A nanobody against a bacterial dienelactone hydrolase domain protein

The site on this bacterial dienelactone hydrolase domain-containing protein poses a mixed chemical problem. It consists largely of loops, where aromatic and aliphatic side chains lie among polar groups. A binder has to cover the greasy patches while replacing the hydrogen bonds that any buried polar atoms once made with water. None of these binders has been made or assayed, and all structures and binding effects are predicted.

Target sequence: MTSGCIQFSGEGDTRMAVVGYCFGGLCALDLARAAPPNLKAAVSFHGGLTAPERSNRPQITAKILLLHGWEDPIVPPAEVLAITKELTVAGADWQLHAYGHARHAFTFESANFPERGIVYDSRADERSWAAMRNHLKATLDQ

Starting nanobody: QVQLVETGGGLVQPGGSLRLSCTASGFTVGINIITWYRQAPGKQRELVAVIFAEFDLINYTDSVRGRFTISRDNTKNMVYLQMNSLKPEDTAVYYCNVERNNSWGQGTQVTVSS

This is the structural model for those sequences.
Amino acid sequence: MTSGCIQFSGEGDTRMAVVGYCFGGLCALDLARAAPPNLKAAVSFHGGLTAPERSNRPQITAKILLLHGWEDPIVPPAEVLAITKELTVAGADWQLHAYGHARHAFTFESANFPERGIVYDSRADERSWAAMRNHLKATLDQ
Amino acid sequence: QVQLVETGGGLVQPGGSLRLSCTASGFTVGINIITWYRQAPGKQRELVAVIFAEFDLINYTDSVRGRFTISRDNTKNMVYLQMNSLKPEDTAVYYCNVERNNSWGQGTQVTVSS
């Protein structure tokens, strides 16, 4: 299991990916924003999108995959639009997958807080996991 | 490396209380979802209590609501299950786990017997 952890290829430490969920998704995105030289991919599941305050904004070299529940009340459409503009300006290779009807924490089977919009969605869980696997495979040469 | 270690189980009479502890390492309790599960002999593992620590959201399975309380101590990186008014049907091995972790600890045995 990973929550914001870094994955390594079998070719040494030169090709890394990070995958994060919820707060860990924001952490994965923030690592990508820092543009470390060996980071090849960053994947964020239903994560926060807001940038930390920074004086520098390096070109983002990691390939970014954002996996977002469209009905997520914690990350509203305006923030989603804002991240797509940010990543474009940063020169990032980015993709956004929006899952209709899915809310926050849609990959967490124990999430059952519907009045707060934090609910497991098995279809979005399965689809987003497959997207993540394909992204990592394409990026890390596995 | 993610690890969760369950402690605090034991033998208790009906109506008694126990406090289970879940010691976490390799991840931060305060920003994750931690769930207590239990498994009685010959039964499937079932969800007992959930804490989504980032948002302070808590839920319980119906059979324990009002009797069990899940809580956390972020400074010790621990999660607890306070179990009151214990019944024989609460007898099980109790496990804690974090979402997206496929490894299980040894659990802690709770036995409620007259």

Numbering runs sequentially along each chain and follows no antibody scheme. Every swap is in the binder, and each variant is compared with the template, meaning the best design so far.

Variant 1. If L57P goes ahead, the template is predicted to remain the better binder by far. In CDR2, L57 rests against target F113 and R116, whereas the proline variant has no reliable docked position. Proline shortens the side chain and restricts the backbone, and either change could undo that fit.

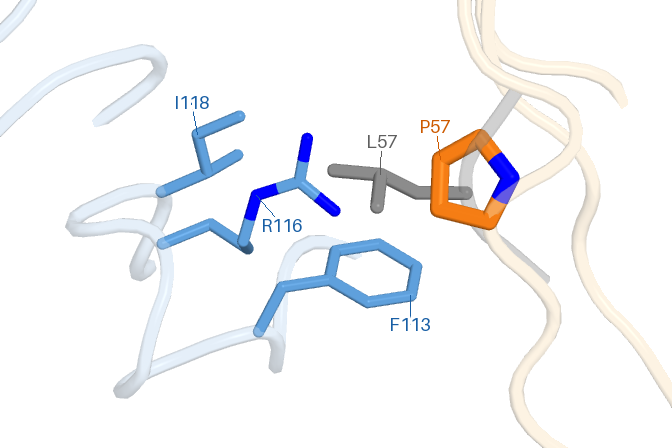
L57P laid onto the earlier pose by target F113, R116 and I118, with the old side chain gray, the new one orange and target residues blue. Throughout, dashed lines are the polar contacts of just the one model drawn; some don't hold up in repeat predictions, and the text doesn't count them.

Variant 2. The call for F52W is that predicted binding is sharply down. F52, also in CDR2, nestles among target A105, F113 and I118. With tryptophan, no convincing complex emerges, which suggests that the space suits a single ring better than a fused pair.

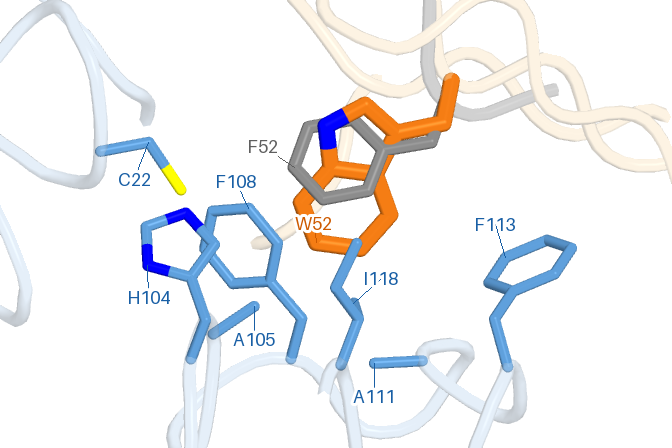
F52W among target H104, A105, F113 and I118.

Variant 3. Set against the template, N32R is expected to bind about the same. This CDR1 residue grazes target S3 as asparagine, and target T2 and S3 as arginine. Elsewhere, binder F52 gains packing on target F108, S110 and A111, while binder N59 and E99 lose hydrogen bonds to target N112 and S110, respectively. These changes may offset each other, and the swap is left out.

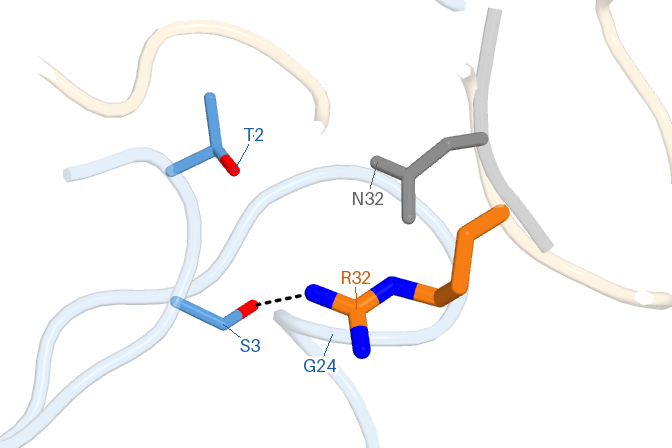
N32R near target T2, S3 and G24.

Variant 4. With F55T, modelled binding suffers badly. The CDR2 phenylalanine spans target I74, H104 and I118, and the threonine variant cannot be placed with confidence. A short, partly polar side chain probably cannot cover so broad a patch.

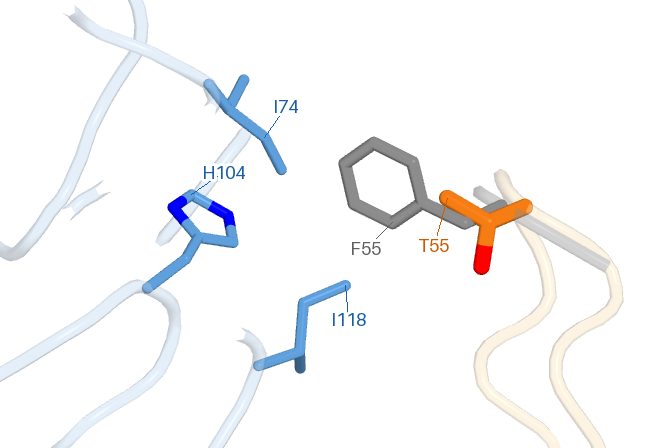
F55T laid onto the earlier pose beside target I74, H104 and I118.

Variant 5. The I31H+F52Y mutant looks like an improvement in the prediction. In CDR1, histidine keeps the contact that isoleucine makes with target F23, now ring against ring. Y52 keeps target I118 but loses A105 and F113. Its hydroxyl adds hydrogen-bonding capacity, yet the contacts do not explain the gain, and neither swap can be credited alone. Both enter the template.

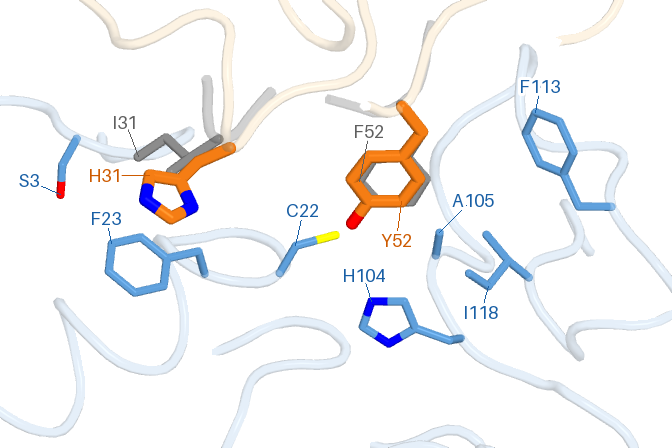
I31H+F52Y with target F23, H104, A105, F113 and I118.

Variant 6. The V50I change greatly decreases the binder's predicted affinity. V50 in CDR2 sits against target S110 and F113. Isoleucine adds just one methylene, yet no dependable pose is found, so this spot appears to have little spare room.

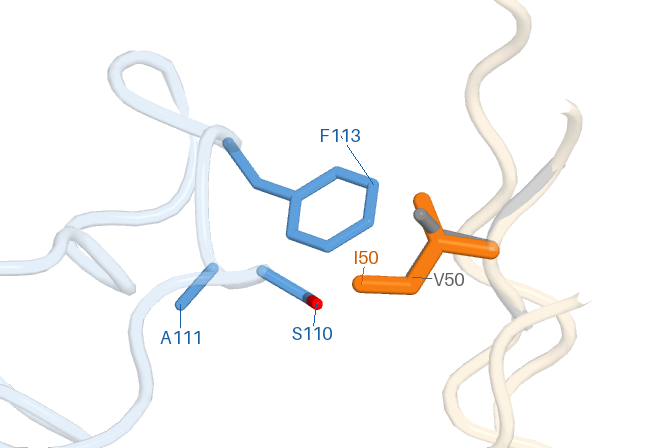
V50I laid onto the earlier pose by target S110, A111 and F113.

Variant 7. If I58T goes ahead, the template is predicted to be outperformed. Either residue at this CDR2 position only brushes target F113. The new contacts arise elsewhere, between binder V2 and target T2, and between binder Y52 and target H104. The benefit may be indirect, perhaps through how CDR2 sits. T58 is carried forward.

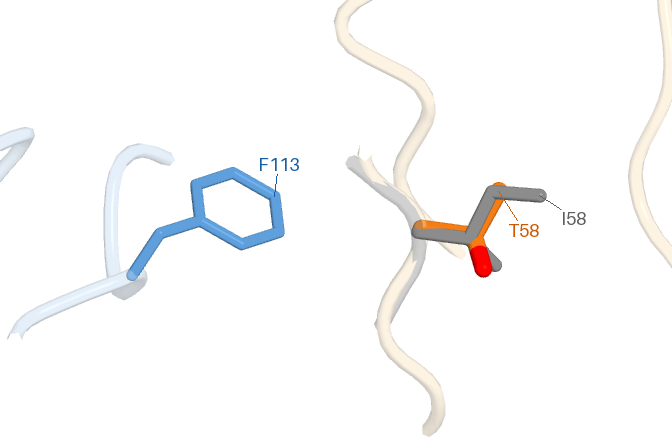
I58T next to target F113.

Variant 8. For T35H, the computed call is a steep drop in binding. T35 in CDR1 hydrogen-bonds to target S110, which histidine scarcely contacts. Although histidine can also form hydrogen bonds, its bulkier ring probably cannot put a nitrogen where the threonine hydroxyl sits.

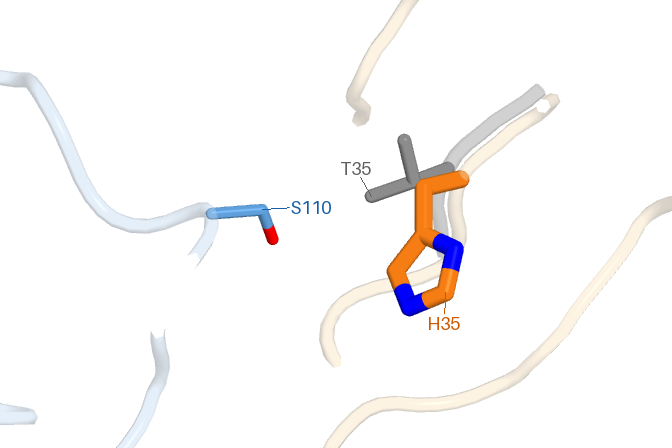
T35H beside target S110.

Variant 9. Compared with the template, E99V is predicted to bind far more weakly. E99 in CDR3 lies against target F108 and S110, and hydrogen-bonds to the S110 side chain and the backbone of target E109 and S110. The valine variant has no trustworthy pose. A carboxylate is well suited to backbone NH groups and a serine hydroxyl, and valine offers them no partner.

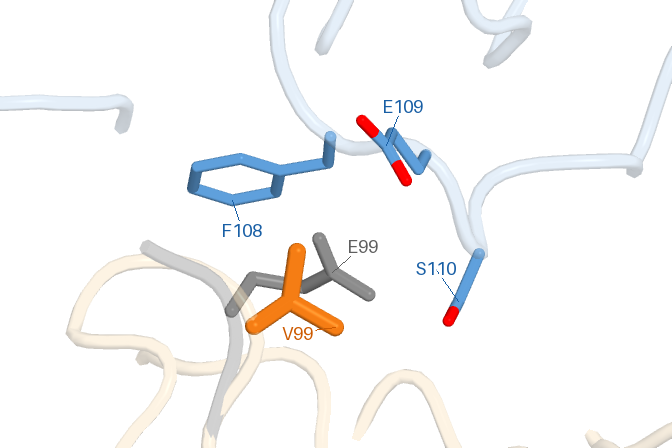
E99V laid onto the earlier pose at target F108, E109 and S110.

Variant 10. As for Y52S, predicted binding suffers severely. In the current template, Y52 contacts target H104 and I118 and hydrogen-bonds to H104. Serine retains a hydroxyl without the ring's reach or surface, and the docking becomes uncertain. Together with the tryptophan result, this points to a preference for one six-membered ring.

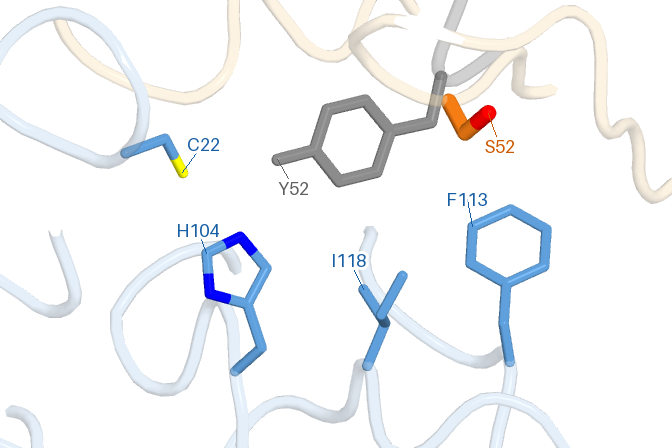
Y52S laid onto the earlier pose near target H104, F113 and I118.

Variant 11. The Y52R+E99G mutant looks like a long step backward in the model. A flexible cation replaces the ring against target H104 and I118, while glycine removes the carboxylate that engages target E109 and S110. No credible complex results. Both positions have already proved sensitive, so the loss cannot be assigned to either swap.

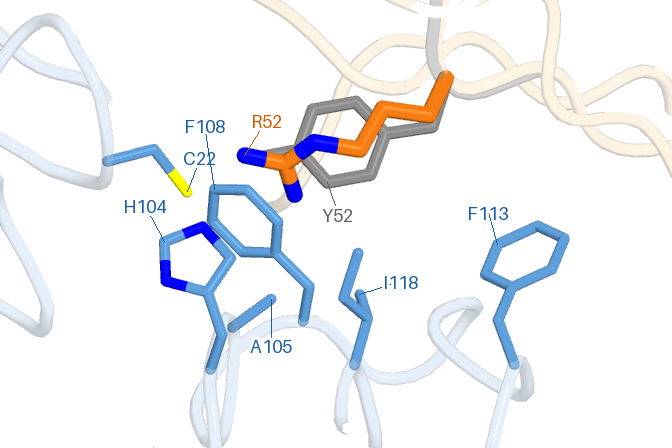
Y52R, from Y52R+E99G, laid onto the earlier pose by target H104, F113 and I118.

Variant 12. The R100Y change decreases predicted affinity. R100 in CDR3 lies along target T2, Y21, F108 and W129, forms a salt bridge with target D125, and hydrogen-bonds to the backbone of target M1 and T107. Tyrosine keeps only Y21 and F108, and binder V2 also loses target T2. A ring apparently replaces some of arginine's packing but not its charged tip.

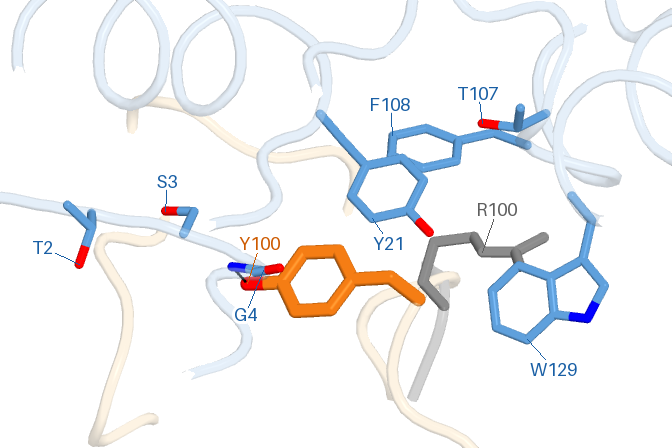
R100Y among target T2, Y21, T107, F108 and W129.

Variant 13. If I33M goes ahead, it is expected to outperform the template. Isoleucine at this CDR1 position contacts only target F108, whereas methionine also reaches S110 and A111. Its longer, unbranched chain probably follows the target loop more closely. Binder F55 picks up packing on target H104 and a backbone hydrogen bond with target R116, while binder Y52 gives up its packing on H104. M33 joins the template.

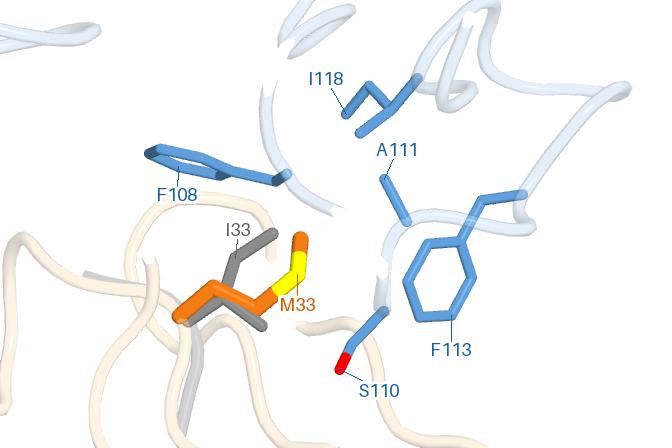
I33M against target F108, S110 and A111.

Variant 14. The call for V98L is that predicted binding is about flat. V98 in CDR3 has no consistent target contact. Leucine reaches target S3, but binder F55 loses its packing on target H104. Touching a small polar residue seems to buy little, and the template keeps valine.

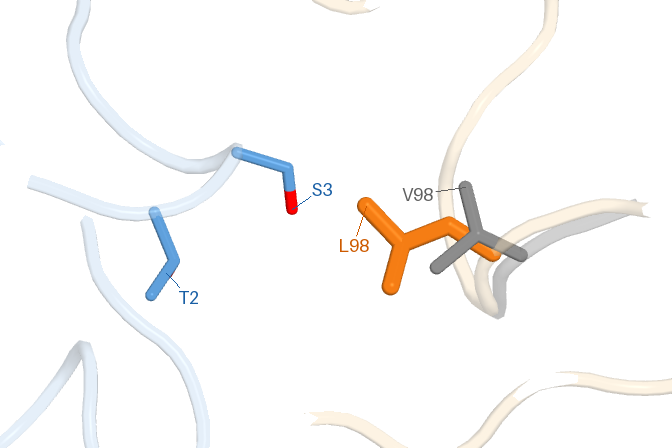
V98L near target T2 and S3.

Variant 15. Next to the template, L57W is predicted to bind much more weakly. The binder shifts, and position 57 leaves target F113 and R116 for F8, S9, G10, L136 and L140. Binder Y37, L47 and V50 all lose target S110. The indole is probably too large for the original seat, and its new contacts do not make up for the move.

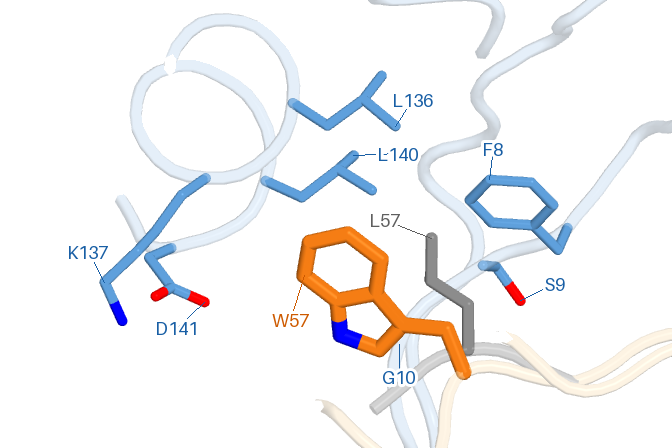
L57W by target F8, S9, G10, L136 and L140, with the old binder laid onto the new pose.

Variant 16. With R100I, modelled binding suffers. Isoleucine holds target Y21 and F108 and gains a backbone hydrogen bond with target Q7. It gives up the D125 salt bridge and the contacts with target M1, T2, T107 and W129, and binder E99 loses its bond to the target S110 backbone. As with tyrosine, packing seems an incomplete substitute for arginine's reach and charge.

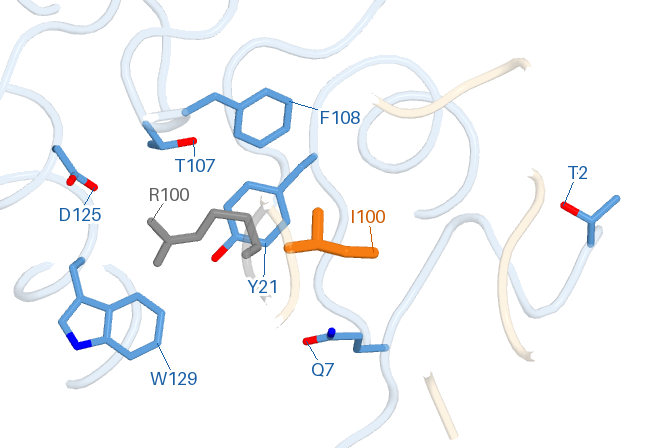
R100I among target Q7, Y21, T107, F108, D125 and W129.

The best design is variant 13, which carries I31H+I33M+F52Y+I58T. It is predicted to bind far better than the starting nanobody, and its interface is modelled with confidence.

Final sequence: QVQLVETGGGLVQPGGSLRLSCTASGFTVGHNMITWYRQAPGKQRELVAVIYAEFDLTNYTDSVRGRFTISRDNTKNMVYLQMNSLKPEDTAVYYCNVERNNSWGQGTQVTVSS

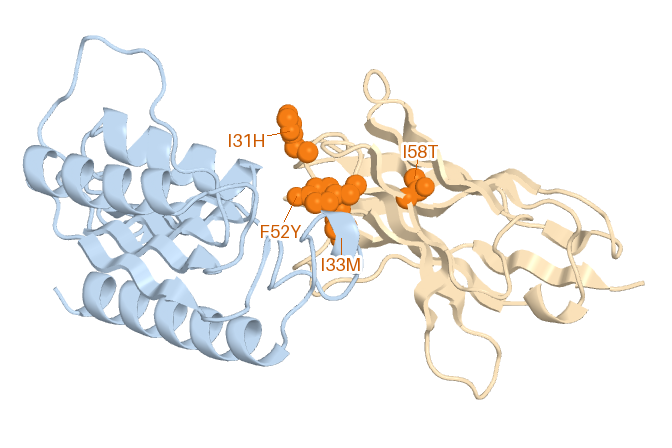
The whole final complex, with the target pale blue, the binder pale orange and the side chains that differ from the start as orange spheres.

The predictions favor a binder built around the target loop from T107 to F113. Target S110 is best met by a small hydroxyl at binder position 35 and a carboxylate at 99, supported by framework Y37 and L47, with flexible methionine at 33 lying along the loop. Arginine is favored at 100, where it can both pack on target aromatics and pair with target D125.

Along CDR2, the favored side chains are closely sized: valine at 50 and leucine at 57 against target F113, and single aromatic rings at 52 and 55 by target I118 and H104. Histidine at 31, in combination with tyrosine at 52, and threonine at 58 are worth keeping, though the reasons are less clear. The predictions argue against extra bulk at 35, 50, 52 or 57, proline at 57, small residues at 52 or 55, and removing the charge at 99 or 100. The longer side chains tried at 32 and 98 offer no predicted gain.